Scientist: The target is the Co2+/Mg2+ efflux protein ApaG from Gammaproteobacteria, and the binder is a nanobody, with residues numbered sequentially along each chain.

Target: MRTDYPIEIKVVVDYLLEESEPRDNYYVFDYHVFIYNNSDKDIKLLSRQWVITDGNGHKKEVKGSGVVGEQPCIKKEDMFKYTSTANFSTPVGSIYGQYTMQVMETGELFDAPILPFRLAVPGVLH

Starting nanobody: QVQLQESGGGLVQAGGSLRLSCAASGSSSRFTIYGWYRQAPGKQRELVAAITYSGNTIYANSVKGRFTISRDNAANTVYLQMNSLKPEDTAVYYCNVERTSIDGKHREYWGQGTQVTVSS

Everything said here about structure and binding is the output of a structure prediction model; no assay has measured any of it.

The first candidate carries T52→V + I58→E, both in CDR2. In the starting design, the reference for now, T52 lies against the target's V12, D14 and H32 and hydrogen-bonds to D14, while I58 rests on the target's K10, V12 and F34. What happens?

Colleague: The pair is predicted to be harmless: no real change, so the reference stays. V52 keeps V12 and H32, adds F34 and gives up the hydrogen bond to D14. E58 forms a salt bridge with the target's K10 and a hydrogen bond to Y36. The binder also shifts in its modelled pose. Perhaps the new charge pair makes up for the lost hydrogen bond, but the two mutations can't be separated here.

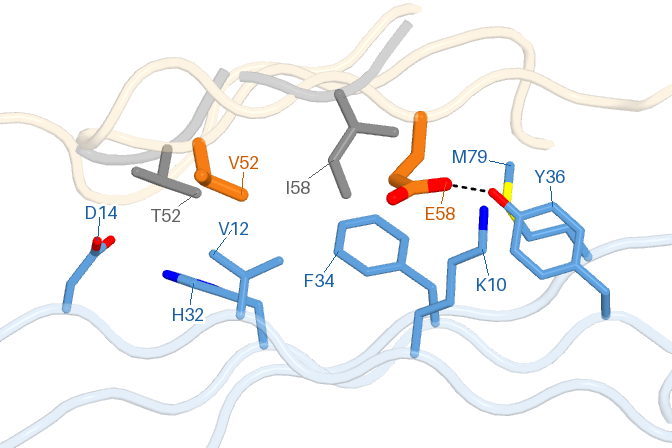
Close-up of T52→V and I58→E beside the target's K10, V12, D14, H32, F34, Y36 and M79, with the old side chains in gray, the new ones in orange and the target in blue. These views use one predicted model apiece and draw its polar contacts as dashes; the discussion ignores those that don't recur across predictions.

Scientist: Now T32→S, in CDR1. T32 only grazes the target's D30 and H32, so this trims one methyl group from a residue at the margin of the contact.

Colleague: This mutation is predicted to be helpful, by a plain margin, and S32 is carried forward into the reference. The contacts don't explain why. S32 still makes only glancing contact, now with D14 and T83 as well as D30 and H32. Elsewhere the backbone of S54 gains a hydrogen bond to D14, but E108 loses its salt bridge with the target's K81.

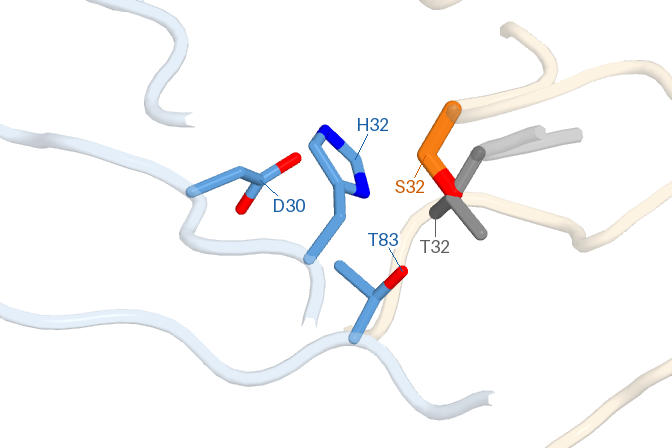
Close-up of T32→S near the target's D30, H32 and T83.

Scientist: What about I58→E by itself on the new reference? I58 now sits against the target's V12 and F34, a greasy side chain on a greasy patch.

Colleague: Alone, it is predicted to be harmless, with no meaningful gain or loss, so I58 stays. E58 reaches the target's K10 through a salt bridge and Y36 through a hydrogen bond. It keeps F34 but leaves V12. My inference is that the charge pair with K10 roughly pays for the lost hydrophobic contact.

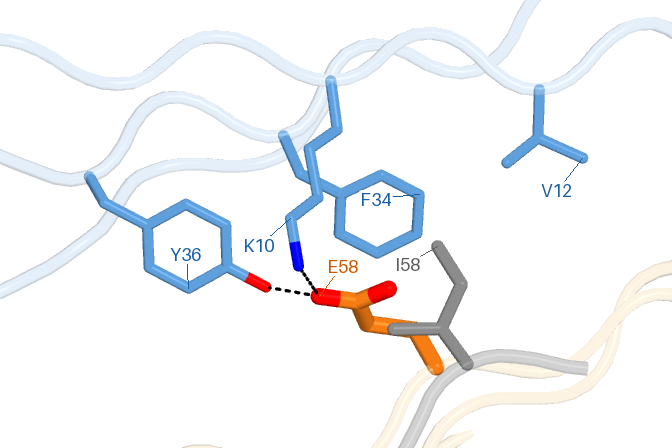
Close-up of I58→E with the target's K10, V12, F34 and Y36.

Scientist: The next candidate repeats I58→E and adds H106→K in CDR3. H106 leans on the target's V68.

Colleague: Together they are predicted to be helpful, again plainly, and both E58 and K106 join the reference. K106 stays against V68, its backbone pairs with the backbone there, and its side chain hydrogen-bonds to the backbone of the target's K81. E58 makes the same contacts as before. Since I58→E alone changed little, the gain seems to need K106, whose longer side chain may simply reach more of the target.

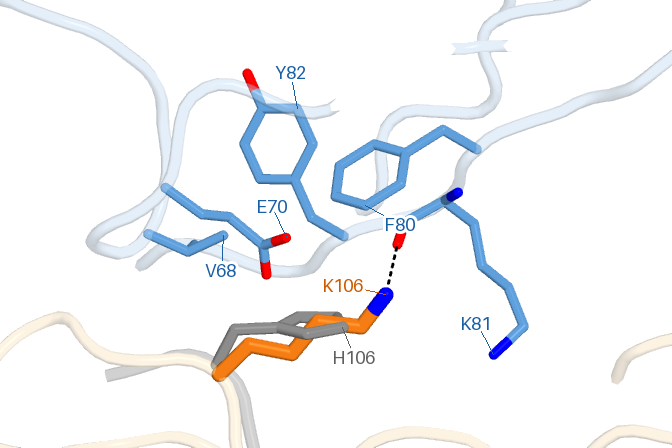
Close-up of H106→K with the target's V68, E70, F80, K81 and Y82.

Scientist: Then a triple: R30→V in CDR1, plus Y53→F + S54→R in CDR2. R30 forms salt bridges with the target's E19 and D30 and lies along L16. Y53 and S54 each hydrogen-bond to D14 through their backbones, and S54 also rests against D14.

Colleague: That candidate is predicted to be harmful, by a large margin, and is dropped. V30 has no steady contact with the target, F53 only brushes D14, and R54 gains a salt bridge with D14. The pose shifts too. Valine cannot replace arginine's charge pairs, which may be part of the trouble, but three mutations came together and none can be blamed alone.

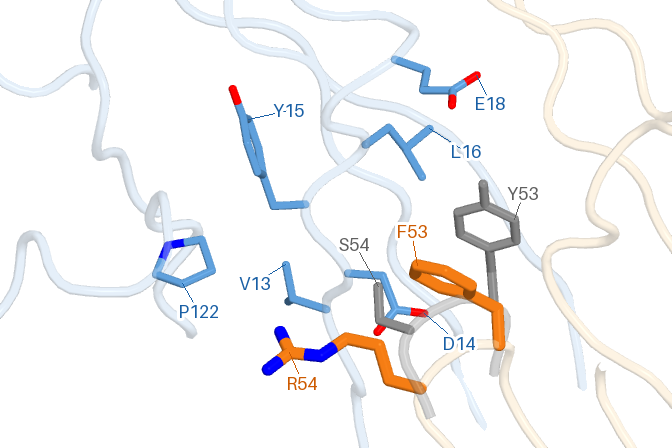
Close-up of Y53→F and S54→R near the target's V13, D14, Y15, L16, E18 and P122.

Scientist: K105→D reverses a charge in CDR3. K105 has only light contact with the target's V68 and G69. Does it matter?

Colleague: It does in the prediction: harmful, and strongly so. The reference keeps K105. D105 has no steady contact with the target, but K105 had little to lose, so the contacts don't account for so large a drop.

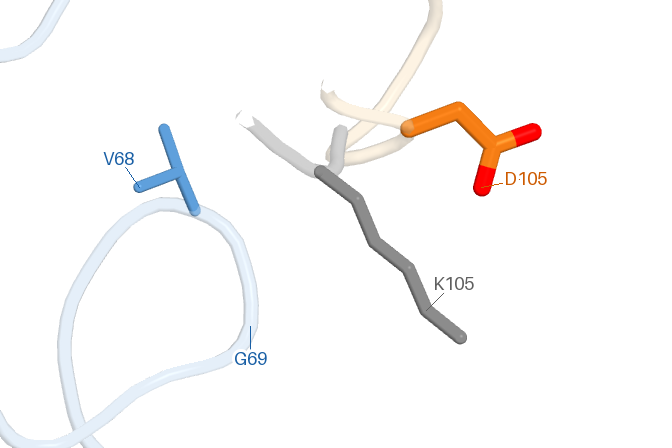
Close-up of K105→D beside the target's V68 and G69.

Scientist: And N96→W, also in CDR3? N96 hydrogen-bonds to the target's K81.

Colleague: A large loss; the mutation is predicted to be harmful and is not kept. W96 lies against K81 instead of hydrogen-bonding to it. Around it, the binder's Y37 loses its contacts with K81, and N56 loses its hydrogen bond to D14. Tryptophan is probably too bulky for this spot.

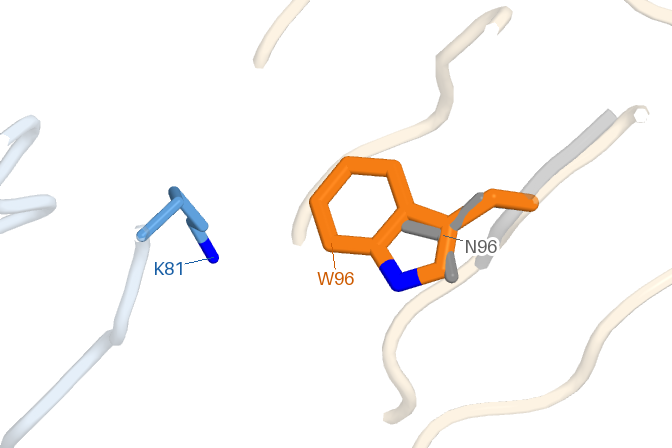
Close-up of N96→W at the target's K81.

Scientist: The following candidate combines T52→I in CDR2 with E98→D + T100→A in CDR3. T52 hydrogen-bonds to the target's D14 and touches H32, E98 holds a salt bridge with K81, and T100 skims T83.

Colleague: The trio is predicted to be harmful, far below the reference, which stands. I52 settles on V12, H32 and F34 without the hydrogen bond to D14. D98 still pairs with K81, and A100 now sits against T83. Isoleucine's extra bulk at position 52 is one possible cause, but the bundle hides which mutation does the damage.

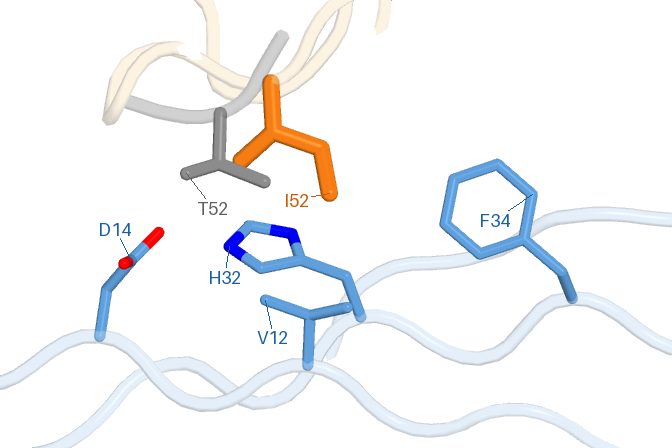
Close-up of T52→I with the target's V12, D14, H32 and F34.

Scientist: Another triple: T52→S + S54→H in CDR2 and G104→R in CDR3. T52 and S54 have the D14 contacts already described, and G104 lightly meets the target's V68.

Colleague: Also predicted to be harmful, and by a wide margin, so none of the three is carried forward. Oddly, S52 and H54 both keep their hydrogen bonds to D14, and R104 makes only light contact with V68 and G69. The losses lie elsewhere: I33 comes away from F34, and Y37 from K81. Nothing at the mutated positions clearly explains the result.

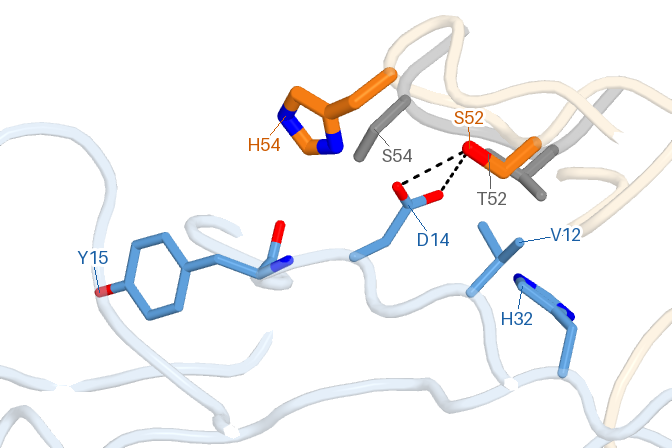
Close-up of T52→S and S54→H with the target's V12, D14, Y15 and H32.

Scientist: Next, S54→D in CDR2 with N96→H + K106→G in CDR3. S54 rests against the target's D14, N96 hydrogen-bonds to K81, and K106 holds V68 and the backbone of K81.

Colleague: The reference survives this one as well, since the combination is predicted to be harmful, with a steep drop. D54 puts a negative charge beside the target's own D14, H96 merely grazes K81, and G106 has no steady contact. Repulsion between the two acids is a likely contributor, though the three effects can't be told apart.

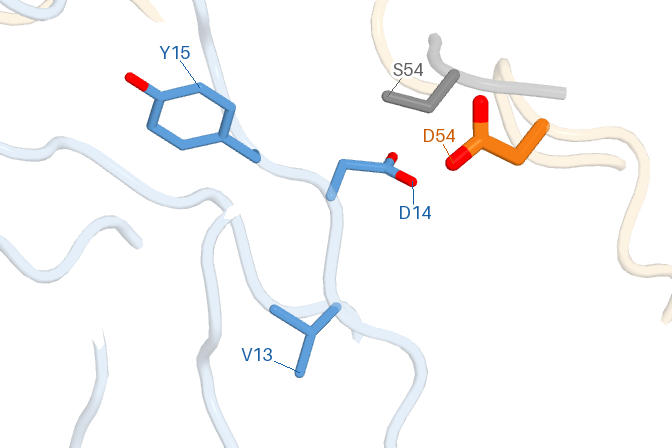
Close-up of S54→D with the target's V13, D14 and Y15.

Scientist: Here is T52→L with nothing else changed. The old residue is the same threonine, bonded to the target's D14 and touching H32.

Colleague: On its own this mutation is predicted to be harmful, and the fall is large. T52 stays. L52 covers V12, D14 and H32 but has no hydrogen bond to D14, and I33 loses F34. Leucine is larger than threonine, so it may crowd the site. Valine, which is close to threonine in size, was tolerated earlier alongside E58.

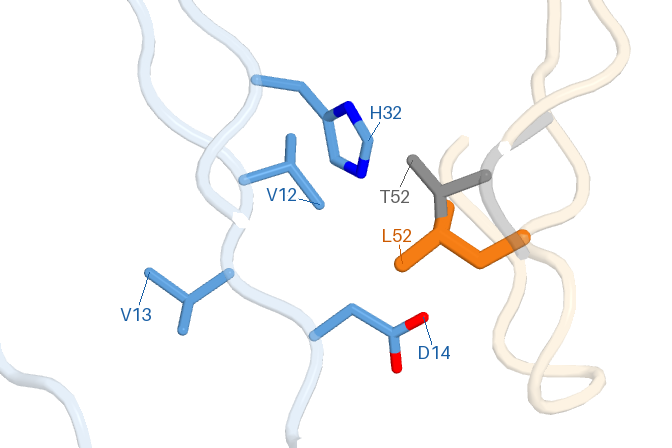
Close-up of T52→L with the target's V12, V13, D14 and H32.

Scientist: Back to position 96 with N96→E. This trades the hydrogen bond to the target's K81 for a possible charge pair.

Colleague: It is predicted to be harmless, about level with the reference, which keeps N96. E96 does form the salt bridge with K81. An acid suits a lysine, but the binder's E98 already pairs with K81, so a second one may add little.

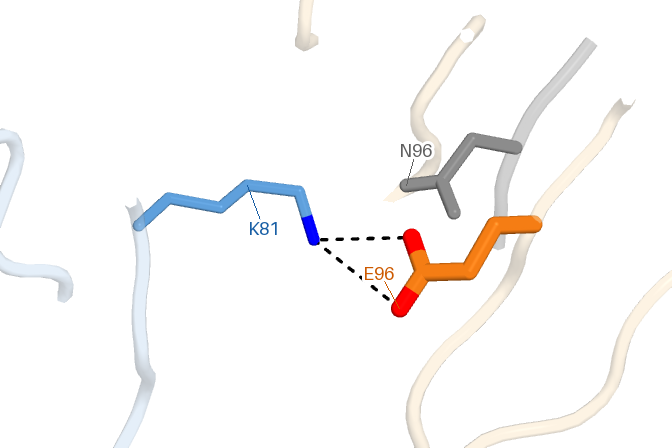
Close-up of N96→E at the target's K81.

Scientist: Now N56→V in CDR2 with I102→R + G104→L in CDR3. N56 touches the target's V12 and hydrogen-bonds to D14 and the backbone of V13. I102 has no steady contact, and G104 just meets V68.

Colleague: The trio is predicted to be helpful, by a plain margin, and all three enter the reference. V56 keeps V12 but loses both hydrogen bonds. R102 gains one to the backbone of the target's E18, and L104 lightly touches Y26, V28, T85 and N87. The pose shifts. R102's new contact may help, but no single mutation earns the credit.

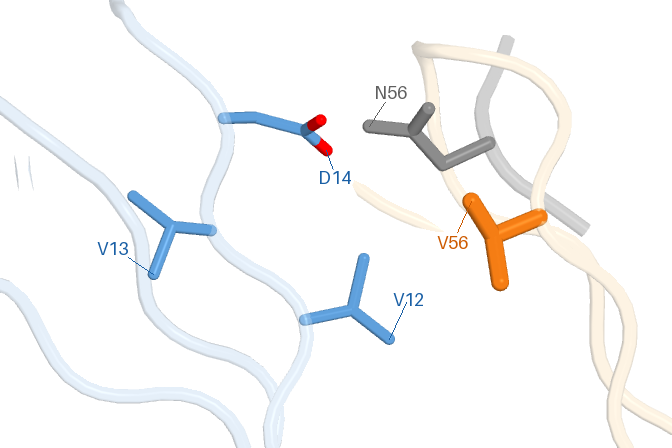
Close-up of N56→V with the target's V12, V13 and D14.

Scientist: On that reference, Y53→K in CDR2. Y53 has only slight contact with the target's D14.

Colleague: Predicted to be harmless, with no real difference, so Y53 remains. K53 lies against D14 and hydrogen-bonds to the backbone of Y15. Lysine beside an acid is sensible chemistry, yet the extra contacts earn no predicted gain.

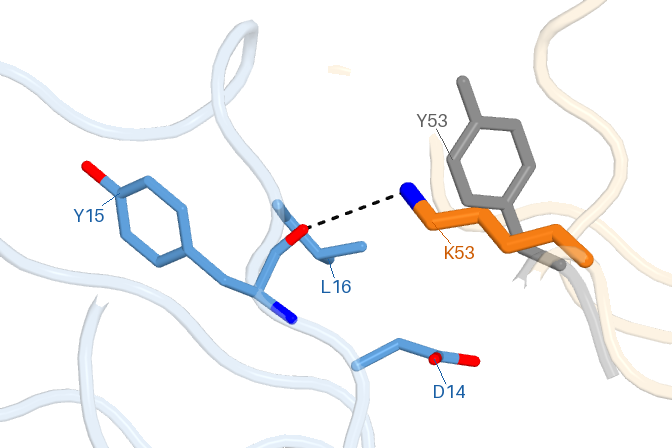
Close-up of Y53→K with the target's D14, Y15 and L16.

Scientist: I33→Y, in CDR1? I33 nestles against the target's H32, F34 and K81.

Colleague: This is predicted to be harmful, with a large drop, and I33 is retained. Y33 holds F34 and K81 but loses H32, while the binder's Y37 and A50 both lose K81. Tyrosine is bulkier than isoleucine and probably disturbs its neighbors.

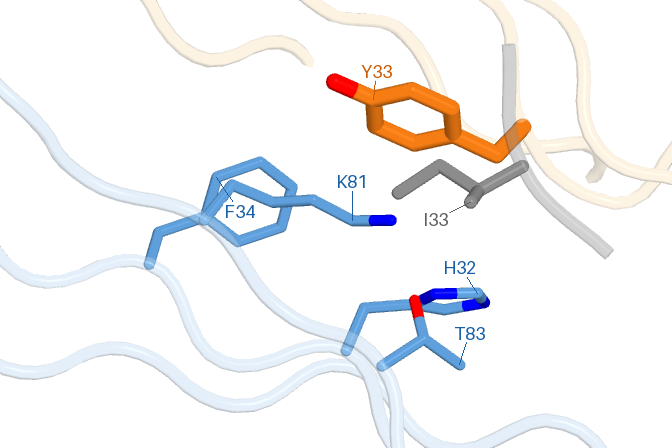
Close-up of I33→Y with the target's H32, F34, K81 and T83.

Scientist: And K106→Y in CDR3? In this reference K106 forms a salt bridge with the target's D30 and rests on T83 and S84.

Colleague: It is predicted to be harmful, plainly though less severely than I33→Y, and K106 stays. Y106 only skims T83. Tyrosine has no positive charge to offer D30, which likely explains the loss.

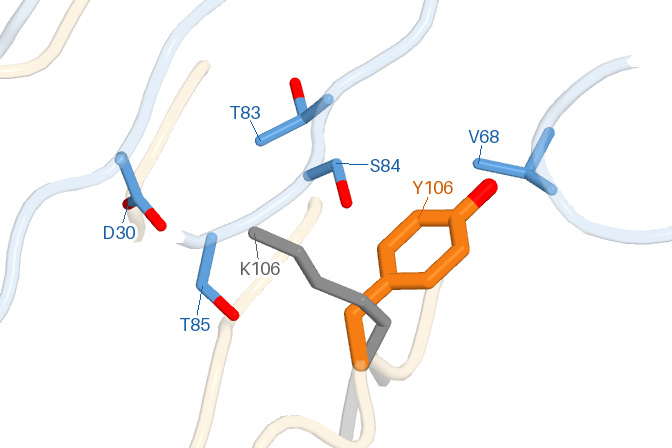
Close-up of K106→Y with the target's D30, V68, T83, S84 and T85.

Scientist: So which design comes out on top?

Colleague: The reference that took in V56, R102 and L104. It differs from the start by T32→S, N56→V, I58→E, I102→R, G104→L and H106→K, and is predicted to be far better than the start, with a confidently modelled interface.

Best design: QVQLQESGGGLVQAGGSLRLSCAASGSSSRFSIYGWYRQAPGKQRELVAAITYSGVTEYANSVKGRFTISRDNAANTVYLQMNSLKPEDTAVYYCNVERTSRDLKKREYWGQGTQVTVSS

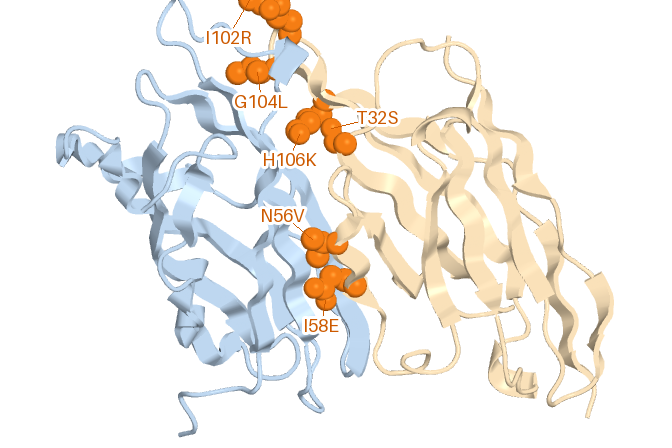
The whole final complex, with the target in pale blue, the binder in pale orange and the side chains that differ from the start as orange spheres.

Scientist: What does this target want from a binder?

Colleague: The predictions favor a compact hydrophobic center ringed by matched charges. At the center, I33, L47 and A50 cover the target's F34, M79 and K81. Position 33 wants isoleucine rather than the larger tyrosine. Position 52 wants something threonine-sized: leucine is harmful alone, isoleucine and serine appear only in harmful combinations, and valine passes beside E58.

Scientist: And the charges?

Colleague: Put acids near the target's lysines: E58 pairs with K10 and E98 with K81. Put a base near its D30: K106 does this in the best design, and tyrosine there is worse. Glycine at 106 also fails, though in a bundle. R30 may matter near the acidic E19 and D30, but it was only tested with two other changes. Keep K105 too, even though its contacts don't say why.

Scientist: Where is there freedom, and what should be avoided?

Colleague: Position 96 accepts asparagine or glutamate but not tryptophan, and position 53 accepts tyrosine or lysine. Serine at 32 is favored for reasons the contacts don't show. V56, R102 and L104 are favored as a set, with their separate shares unknown. Avoid bulk at 33, 52 and 96, and be wary of replacing the small S54 beside D14: arginine, histidine and aspartate there all sit in harmful combinations, so that warning is tentative.